Sequence variants of a minibinder against an alphaproteobacterial response regulator

Target, a response regulator from Alphaproteobacteria: MARVLVVEDEFVIALNASMLLEDEGMLVDTAYDGAEALEMIVSNPPSLIVTDYMMPVMDGLELITALRRQGWRGPIILATAISEDRLPSNYKGGHDAYISKPYMAGDFVSLVKELLARAGQ

Starting binder: QRRFGDDDDERAYFARLFERLKERVDEFAREGNPELLRKVLRSLDDFGEMNPYYSAFVKAIKAFIRERLQ

Predicted structure:
Amino acid sequence: MARVLVVEDEFVIALNASMLLEDEGMLVDTAYDGAEALEMIVSNPPSLIVTDYMMPVMDGLELITALRRQGWRGPIILATAISEDRLPSNYKGGHDAYISKPYMAGDFVSLVKELLARAGQ
Amino acid sequence: QRRFGDDDDERAYFARLFERLKERVDEFAREGNPELLRKVLRSLDDFGEMNPYYSAFVKAIKAFIRERLQ
């Protein structure tokens, strides 16, 4: 049973993402900023993380960087309205996939399933 | 490509979403964290701008949240 962590400070967006994945038979936890997400990941590592970029307290790029520095190696999707080519130049990459917000439900679900399948191989 | 089959399917989906949102609001209210409730209000403003067909639902949920901020 795959367990996904959705990191998103917009509660309606987070809940929508959670429901889409739960409808596919996944277990979903939500965190509403990067610091909360980091605590949850340490205590109960997920199979996959979906994170927004622009969040208070700790943004999604800071979260990704911290996770990779700490050795967490699972798949990470960066989901943001900011074009991938407009991410800060000092960000070294650490996400496995990018999806632009707003996204279609089918595209989002398919991307999550694809990365979960790669990780279980 | 359509995310939902027809208007009845979409309405049923969002009804489930709104009920779960109200449950989250009650949880945040019991925790005594008004900043989380204010964040939900801002997210509803964004949702309402993107989905004007649901403006009556947005207004109702915002009133529900404001009662809990008193």
């Amino acid at each position: 049973m795959a367990r996904v962590l959705v990191v998103e400070d917009e509660f309606v967006i987070a809940l929508n993402a959670s429901m889409l994945l739960e409808d596919e038979g996944m277990l979903v936890d939500t965190a509403y900023d990067g610091a909360e997400a980091l605590e949850m990941i340490v205590s109960n590592p997920p199979s996959l993380i979906v994170t927004d970029y622009m969040m208070p307290v700790m943004d999604g790029l800071e979260l990704i960087t911290a996770l990779r520095r700490q050795g967490w190696r699972g798949p990470i999707i960066l989901a943001t309205a900011i074009s991938e080519d407009r991410l800060p130049s000092n960000y070294k990459g650490g996400h496995d996939a990018y999806i632009s917000k707003p996204y279609m439900a089918g595209d989002f679900v398919s991307l999550v399933k694809e990365l979960l399948a790669r990780a279980g191989q | 490509q359509r995310r939902f089959g027809d208007d009845d399917d979409e309405r049923a989906y969002f009804a489930r979403l709104f009920e779960r949102l109200k449950e989250r609001v009650d949880e945040f209210a019991r925790e005594g964290n008004p900043e989380l409730l204010r964040k939900v209000l801002r997210s509803l403003d964004d949702f309402g701008e993107m989905n004007p067909y649901y403006s009556a639902f947005v207004k109702a949920i915002k009133a529900f949240i404001r009662e809990r901020l008193q």

All structures were modelled, and the effects on binding are estimates that no experiment has tested.

1. The starting binder, the initial reference, was mutated in helix 2: aspartate 46 to glutamate and phenylalanine 47 to isoleucine. Asp46 lay near the like-charged target Glu10, and Phe47 packed against target Val12. Predicted affinity decreased, and no reliable pose emerged. Glutamate probably preserved the repulsion, while isoleucine may have covered Val12 less well.

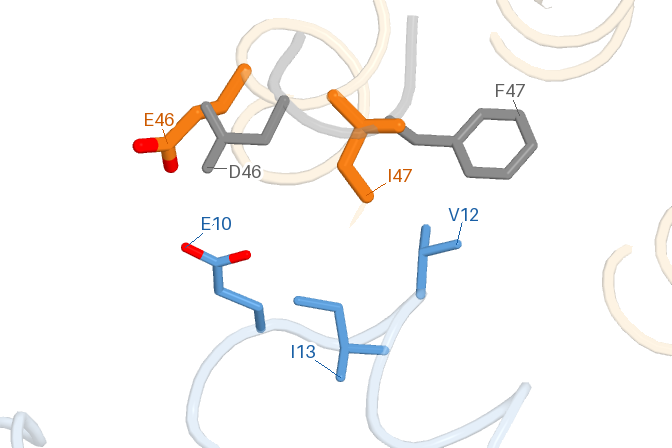
Binder Asp46 to glutamate and Phe47 to isoleucine near target Glu10, Val12 and Ile13, with old side chains gray, new ones orange and target residues blue. Dashes in these pictures mark polar contacts in a single prediction; a bond that most other predictions lack is treated as absent in the text.

2. Leucine 17 to methionine was paired with leucine 36 to phenylalanine. Leu17, in helix 1, rested on target Leu15, Asn16 and Met19; Leu36, in helix 2, grazed target Phe11. Computed binding was essentially unchanged, and the reference stood. Met17 kept the same partners, suggesting that another long hydrophobic chain fitted there. Phe36 reached target Phe11 and Tyr32, without net benefit.

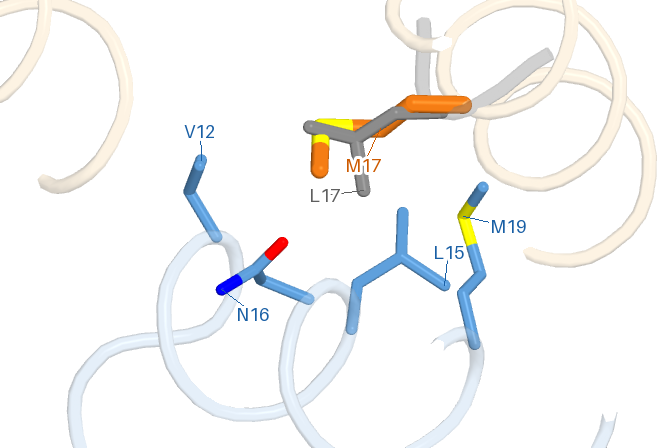
Binder Leu17 to methionine beside target Val12, Leu15, Asn16 and Met19.

3. Helix 1 received tyrosine 13 to leucine, arginine 16 to methionine and arginine 20 to methionine. Tyr13 hydrogen-bonded to target Asn16, Arg16 and Arg20 formed salt bridges with target Asp23 and Glu22, respectively, and all three touched target Met19. The modelled interaction got weaker, leaving no dependable pose. These hydrophobic replacements could supply neither the hydrogen bonds nor the charges, a plausible cause.

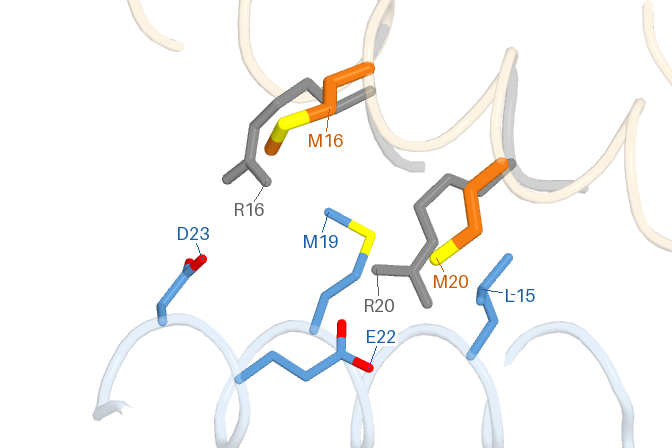
Binder Arg16 and Arg20 to methionine, overlaid on the reference pose near target Met19, Glu22 and Asp23.

4. The next variant combined arginine 16 to asparagine, leucine 17 to alanine and arginine 20 to glutamine, at the salt-bridging arginines and the leucine covering target Leu15 and Met19. It was predicted to destabilize the complex and could not be placed with confidence. Neutral amides were probably poor partners for the target's acids, and alanine offered little hydrophobic surface.

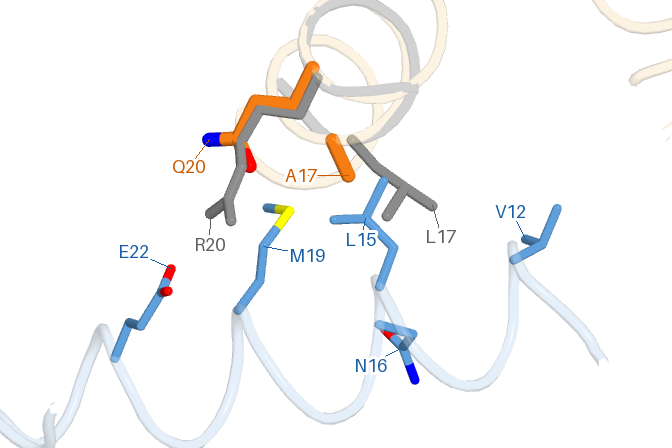
Binder Leu17 to alanine and Arg20 to glutamine, overlaid on the reference pose near target Leu15, Met19 and Glu22.

5. Serine 43 to leucine accompanied aspartate 46 to tyrosine. Both residues faced target Glu10 from helix 2, and Ser43 hydrogen-bonded to it and to the backbone of target Phe11 and Val12. Computed binding went down, and the pose was uncertain. Losing the small hydroxyl group and adding bulk may have outweighed any relief of charge repulsion.

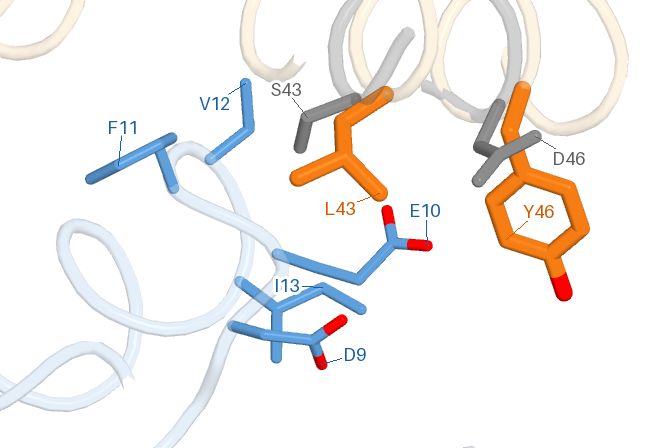
Binder Ser43 to leucine and Asp46 to tyrosine, overlaid on the reference pose near target Glu10, Phe11 and Val12.

6. The mutations were arginine 3 to tyrosine, leucine 36 to aspartate and methionine 50 to tryptophan. Arg3, in the N-terminal loop, touched target Ala105; in helix 2, Leu36 brushed target Phe11 and Met50 had no consistent partner. Predicted affinity increased, and this variant became the reference. Tyr3 packed against target Met104 and Ala105, Trp50 covered target Ile13, Lys101, Pro102 and Tyr103, and Asp36 made no lasting contact. The aromatic rings probably enlarged the buried surface, although no mutation was tested alone.

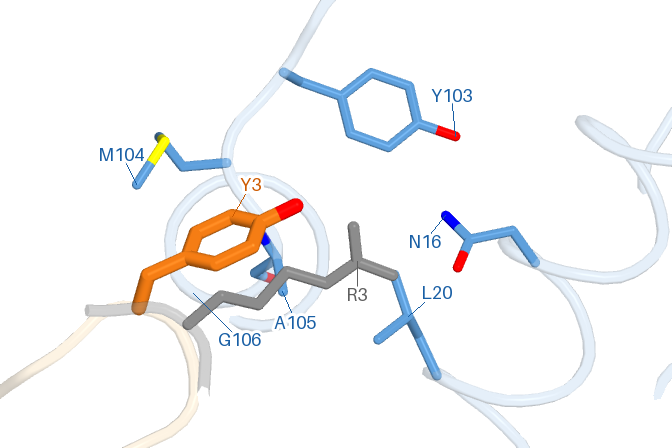
Binder Arg3 to tyrosine near target Leu20, Met104 and Ala105.

7. Tyrosine 13 to arginine, arginine 20 to lysine and serine 43 to threonine were introduced together. The old residues engaged target Asn16, Met19 and Leu20 (Tyr13), Glu22 (Arg20) and Glu10 through Val12 (Ser43). The modelled interaction got much weaker, with no credible pose. A charge beside the hydrophobic Met19 and Leu20 may have been costly, though the two conservative mutations could also have disturbed polar contacts.

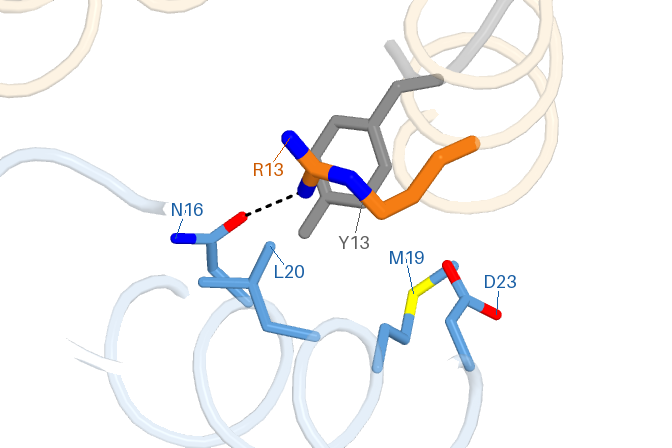
Binder Tyr13 to arginine near target Asn16, Met19, Leu20 and Asp23.

8. In helix 2, valine 40 to alanine was combined with leucine 44 to phenylalanine. Val40 lay against target Phe11, and Leu44 against target Val12. Predicted affinity decreased sharply, and the binder's placement was unresolved. Shrinking one side chain while enlarging the other possibly spoiled a close hydrophobic fit.

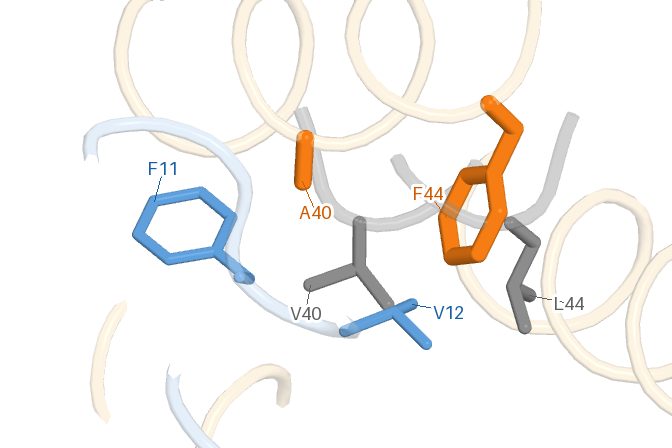
Binder Val40 to alanine and Leu44 to phenylalanine beside target Phe11 and Val12.

9. This variant carried tyrosine 13 to serine, serine 43 to tyrosine and tryptophan 50 to leucine. Tyr13 covered target Asn16, Met19 and Leu20, Ser43 bonded to target Glu10 and the adjoining backbone, and Trp50 lay on target Ile13 and Lys101 through Tyr103. Computed binding went down. The pose shifted: Ser13 only skimmed the target, Leu50 lost steady contact, and Tyr43 kept hydrogen bonds to Glu10 and Phe11 but left Val12. Reduced aromatic packing at positions 13 and 50 likely contributed.

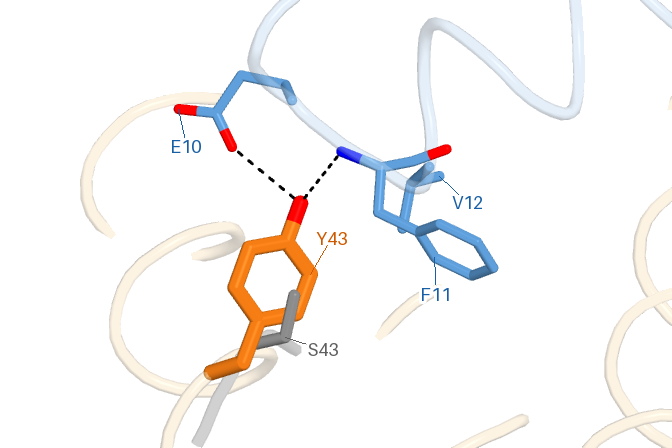
Binder Ser43 to tyrosine near target Glu10, Phe11 and Val12, with the reference overlaid on the variant's pose.

10. Aspartate 6 to serine was paired with tyrosine 13 to phenylalanine. Asp6, in the loop, had no regular partner, whereas Tyr13 hydrogen-bonded to target Asn16 and packed on Met19 and Leu20. The pair was predicted to stabilize the complex and was carried forward. Phe13 retained Met19 and Leu20, Ser6 stayed clear of the target, and binder Tyr3 gained target Leu20 and Val109. The ring at position 13 apparently mattered more than its hydroxyl, though Ser6 may have helped indirectly.

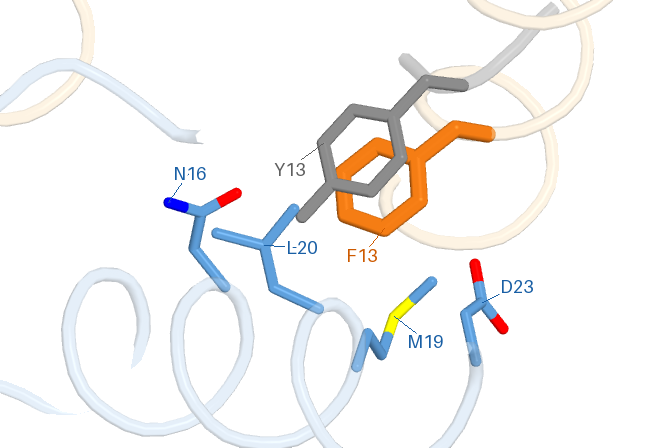
Binder Tyr13 to phenylalanine near target Asn16, Met19, Leu20 and Asp23.

11. Phenylalanine 14 to tyrosine accompanied aspartate 46 to threonine. Phe14, in helix 1, made marginal contact with target Asn16, and Asp46 pressed against the acidic target Glu10. The modelled interaction got much stronger, making this variant the reference. Tyr14 remained marginal, while Thr46 hydrogen-bonded to Glu10 and packed against it and target Ile13. Exchanging repulsion for a hydrogen bond was the likeliest explanation, although the mutations were not separated.

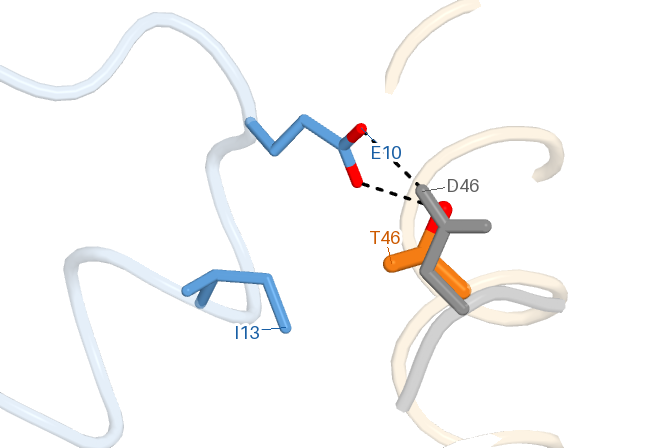
Binder Asp46 to threonine beside target Glu10 and Ile13.

12. Tyrosine 3 to tryptophan was tested with phenylalanine 13 to lysine. Tyr3 now hydrogen-bonded to target Glu24 amid Leu20, Ala105, Gly106 and Val109, and Phe13 lay on target Met19, Leu20 and Asp23. Computed binding went down steeply. Trp3 held no stable contact, and Lys13 scarcely reached its partners. Tryptophan may have been too large, and lysine was probably ill suited to a mostly hydrophobic patch.

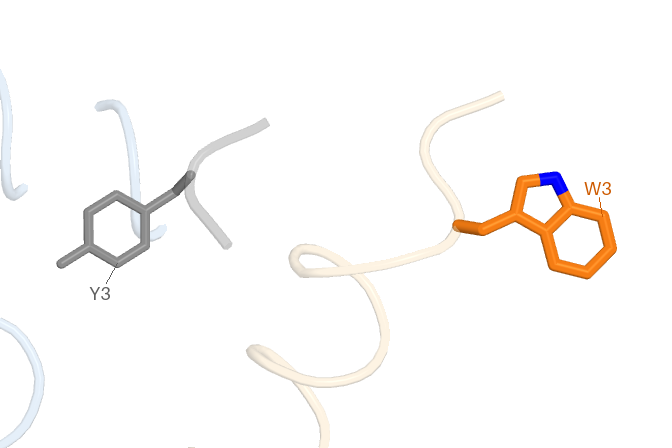
Binder Tyr3 to tryptophan, with the reference overlaid on the variant's pose.

13. Leucine 17 to valine and phenylalanine 47 to leucine altered the residues contacting target Leu15, Asn16 and Met19, and target Val12, respectively. A large decrease in predicted affinity followed. Leu47 still touched Val12, but Val17 lost Asn16, and the salt bridge from binder Arg20 to target Glu22 disappeared. The smaller side chains may have loosened packing along both helices.

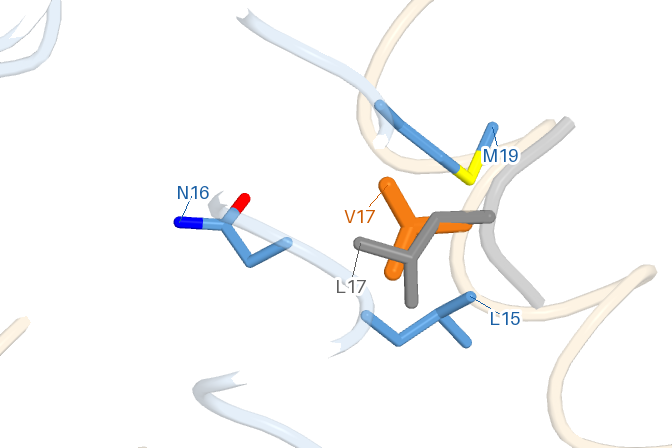
Binder Leu17 to valine beside target Leu15, Asn16 and Met19.

14. Phenylalanine 13 to glutamine was joined by arginine 16 to alanine. Both old residues contacted target Met19 and Asp23, the arginine pairing with the latter's charge. The mutations were predicted to destabilize the complex greatly, and no convincing pose was found. Removing a ring and a salt bridge together probably left this part of helix 1 poorly anchored.

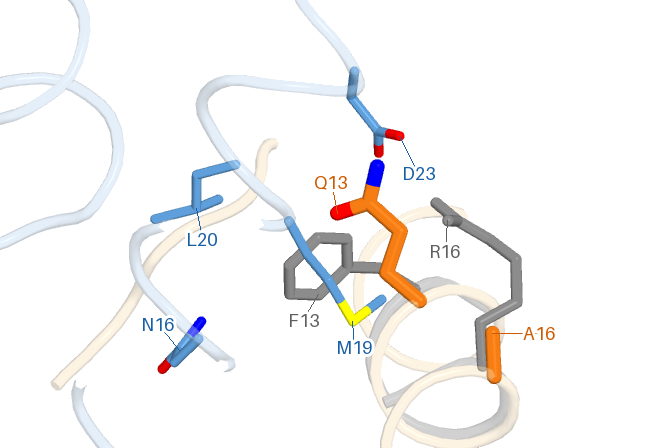
Binder Phe13 to glutamine and Arg16 to alanine, overlaid on the reference pose near target Met19, Leu20 and Asp23.

15. The variant combined aspartate 7 to proline, phenylalanine 28 to alanine and phenylalanine 47 to leucine. Asp7 and Phe28, in helix 1, had no persistent target contact; Phe47 met target Val12. The modelled interaction got far weaker. Leu47 kept Val12, and only the contact of binder Leu17 with target Asn16 was lost, so the contacts explained little. Leu47, shared with variant 13, was a possible cause, as was altered packing within the binder.

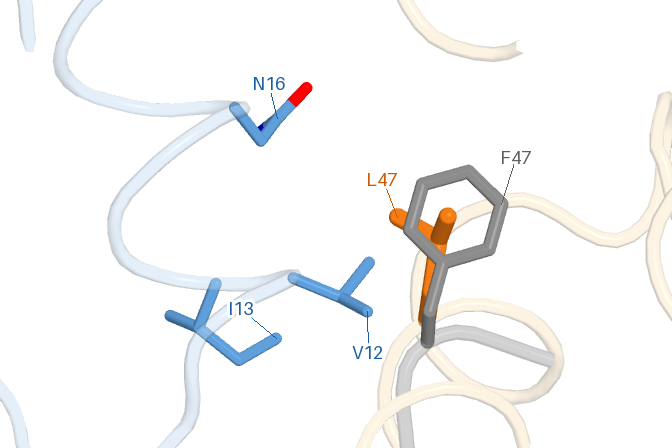
Binder Phe47 to leucine near target Val12, Ile13 and Asn16.

16. Tyrosine 3 to phenylalanine was paired with arginine 16 to histidine. Tyr3 hydrogen-bonded to target Glu24, and Arg16 formed a salt bridge with target Asp23. Predicted affinity decreased. Phe3 and His16 preserved most of the packing, but both polar links were lost, which probably accounted for the decline.

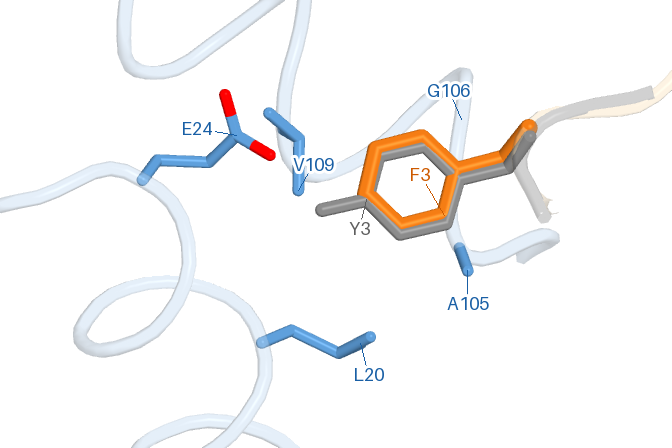
Binder Tyr3 to phenylalanine near target Leu20, Glu24, Ala105, Gly106 and Val109.

Variant 11 was the best overall, with a confidently modelled interface and far stronger predicted binding than the starting binder. It accumulated Tyr3, Ser6, Phe13, Tyr14, Asp36, Thr46 and Trp50.

Final binder: QRYFGSDDDERAFYARLFERLKERVDEFAREGNPEDLRKVLRSLDTFGEWNPYYSAFVKAIKAFIRERLQ

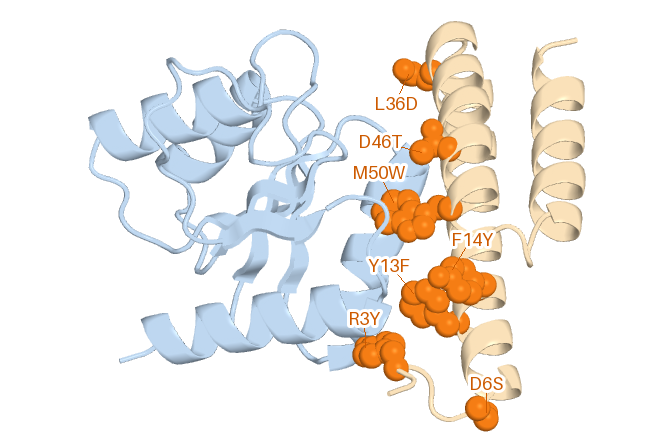
The final complex, with the target pale blue, the binder pale orange and side chains that differ from the start as orange spheres.

Because mutations came in groups, single-position preferences remained inferences. The predictions favored aromatic binder residues at three sites: Tyr3 by target Leu20, Glu24 and Ala105, Phe13 on target Met19 and Leu20, and Trp50 over target Ile13 and Lys101 through Tyr103. They also favored leucine or methionine at binder position 17, against target Leu15 and Met19, and binder Val40, Leu44 and Phe47 around target Phe11 and Val12.

The target's acids were best met by binder Arg16 and Arg20 at Asp23 and Glu22, and by small hydroxyl side chains near Glu10: Thr46, and Ser43, which also bonded to the target backbone. The predictions argued against an acid at binder position 46, larger residues at 43, non-aromatic residues at 13, smaller ones at 17 or 47, and replacing either salt-bridging arginine.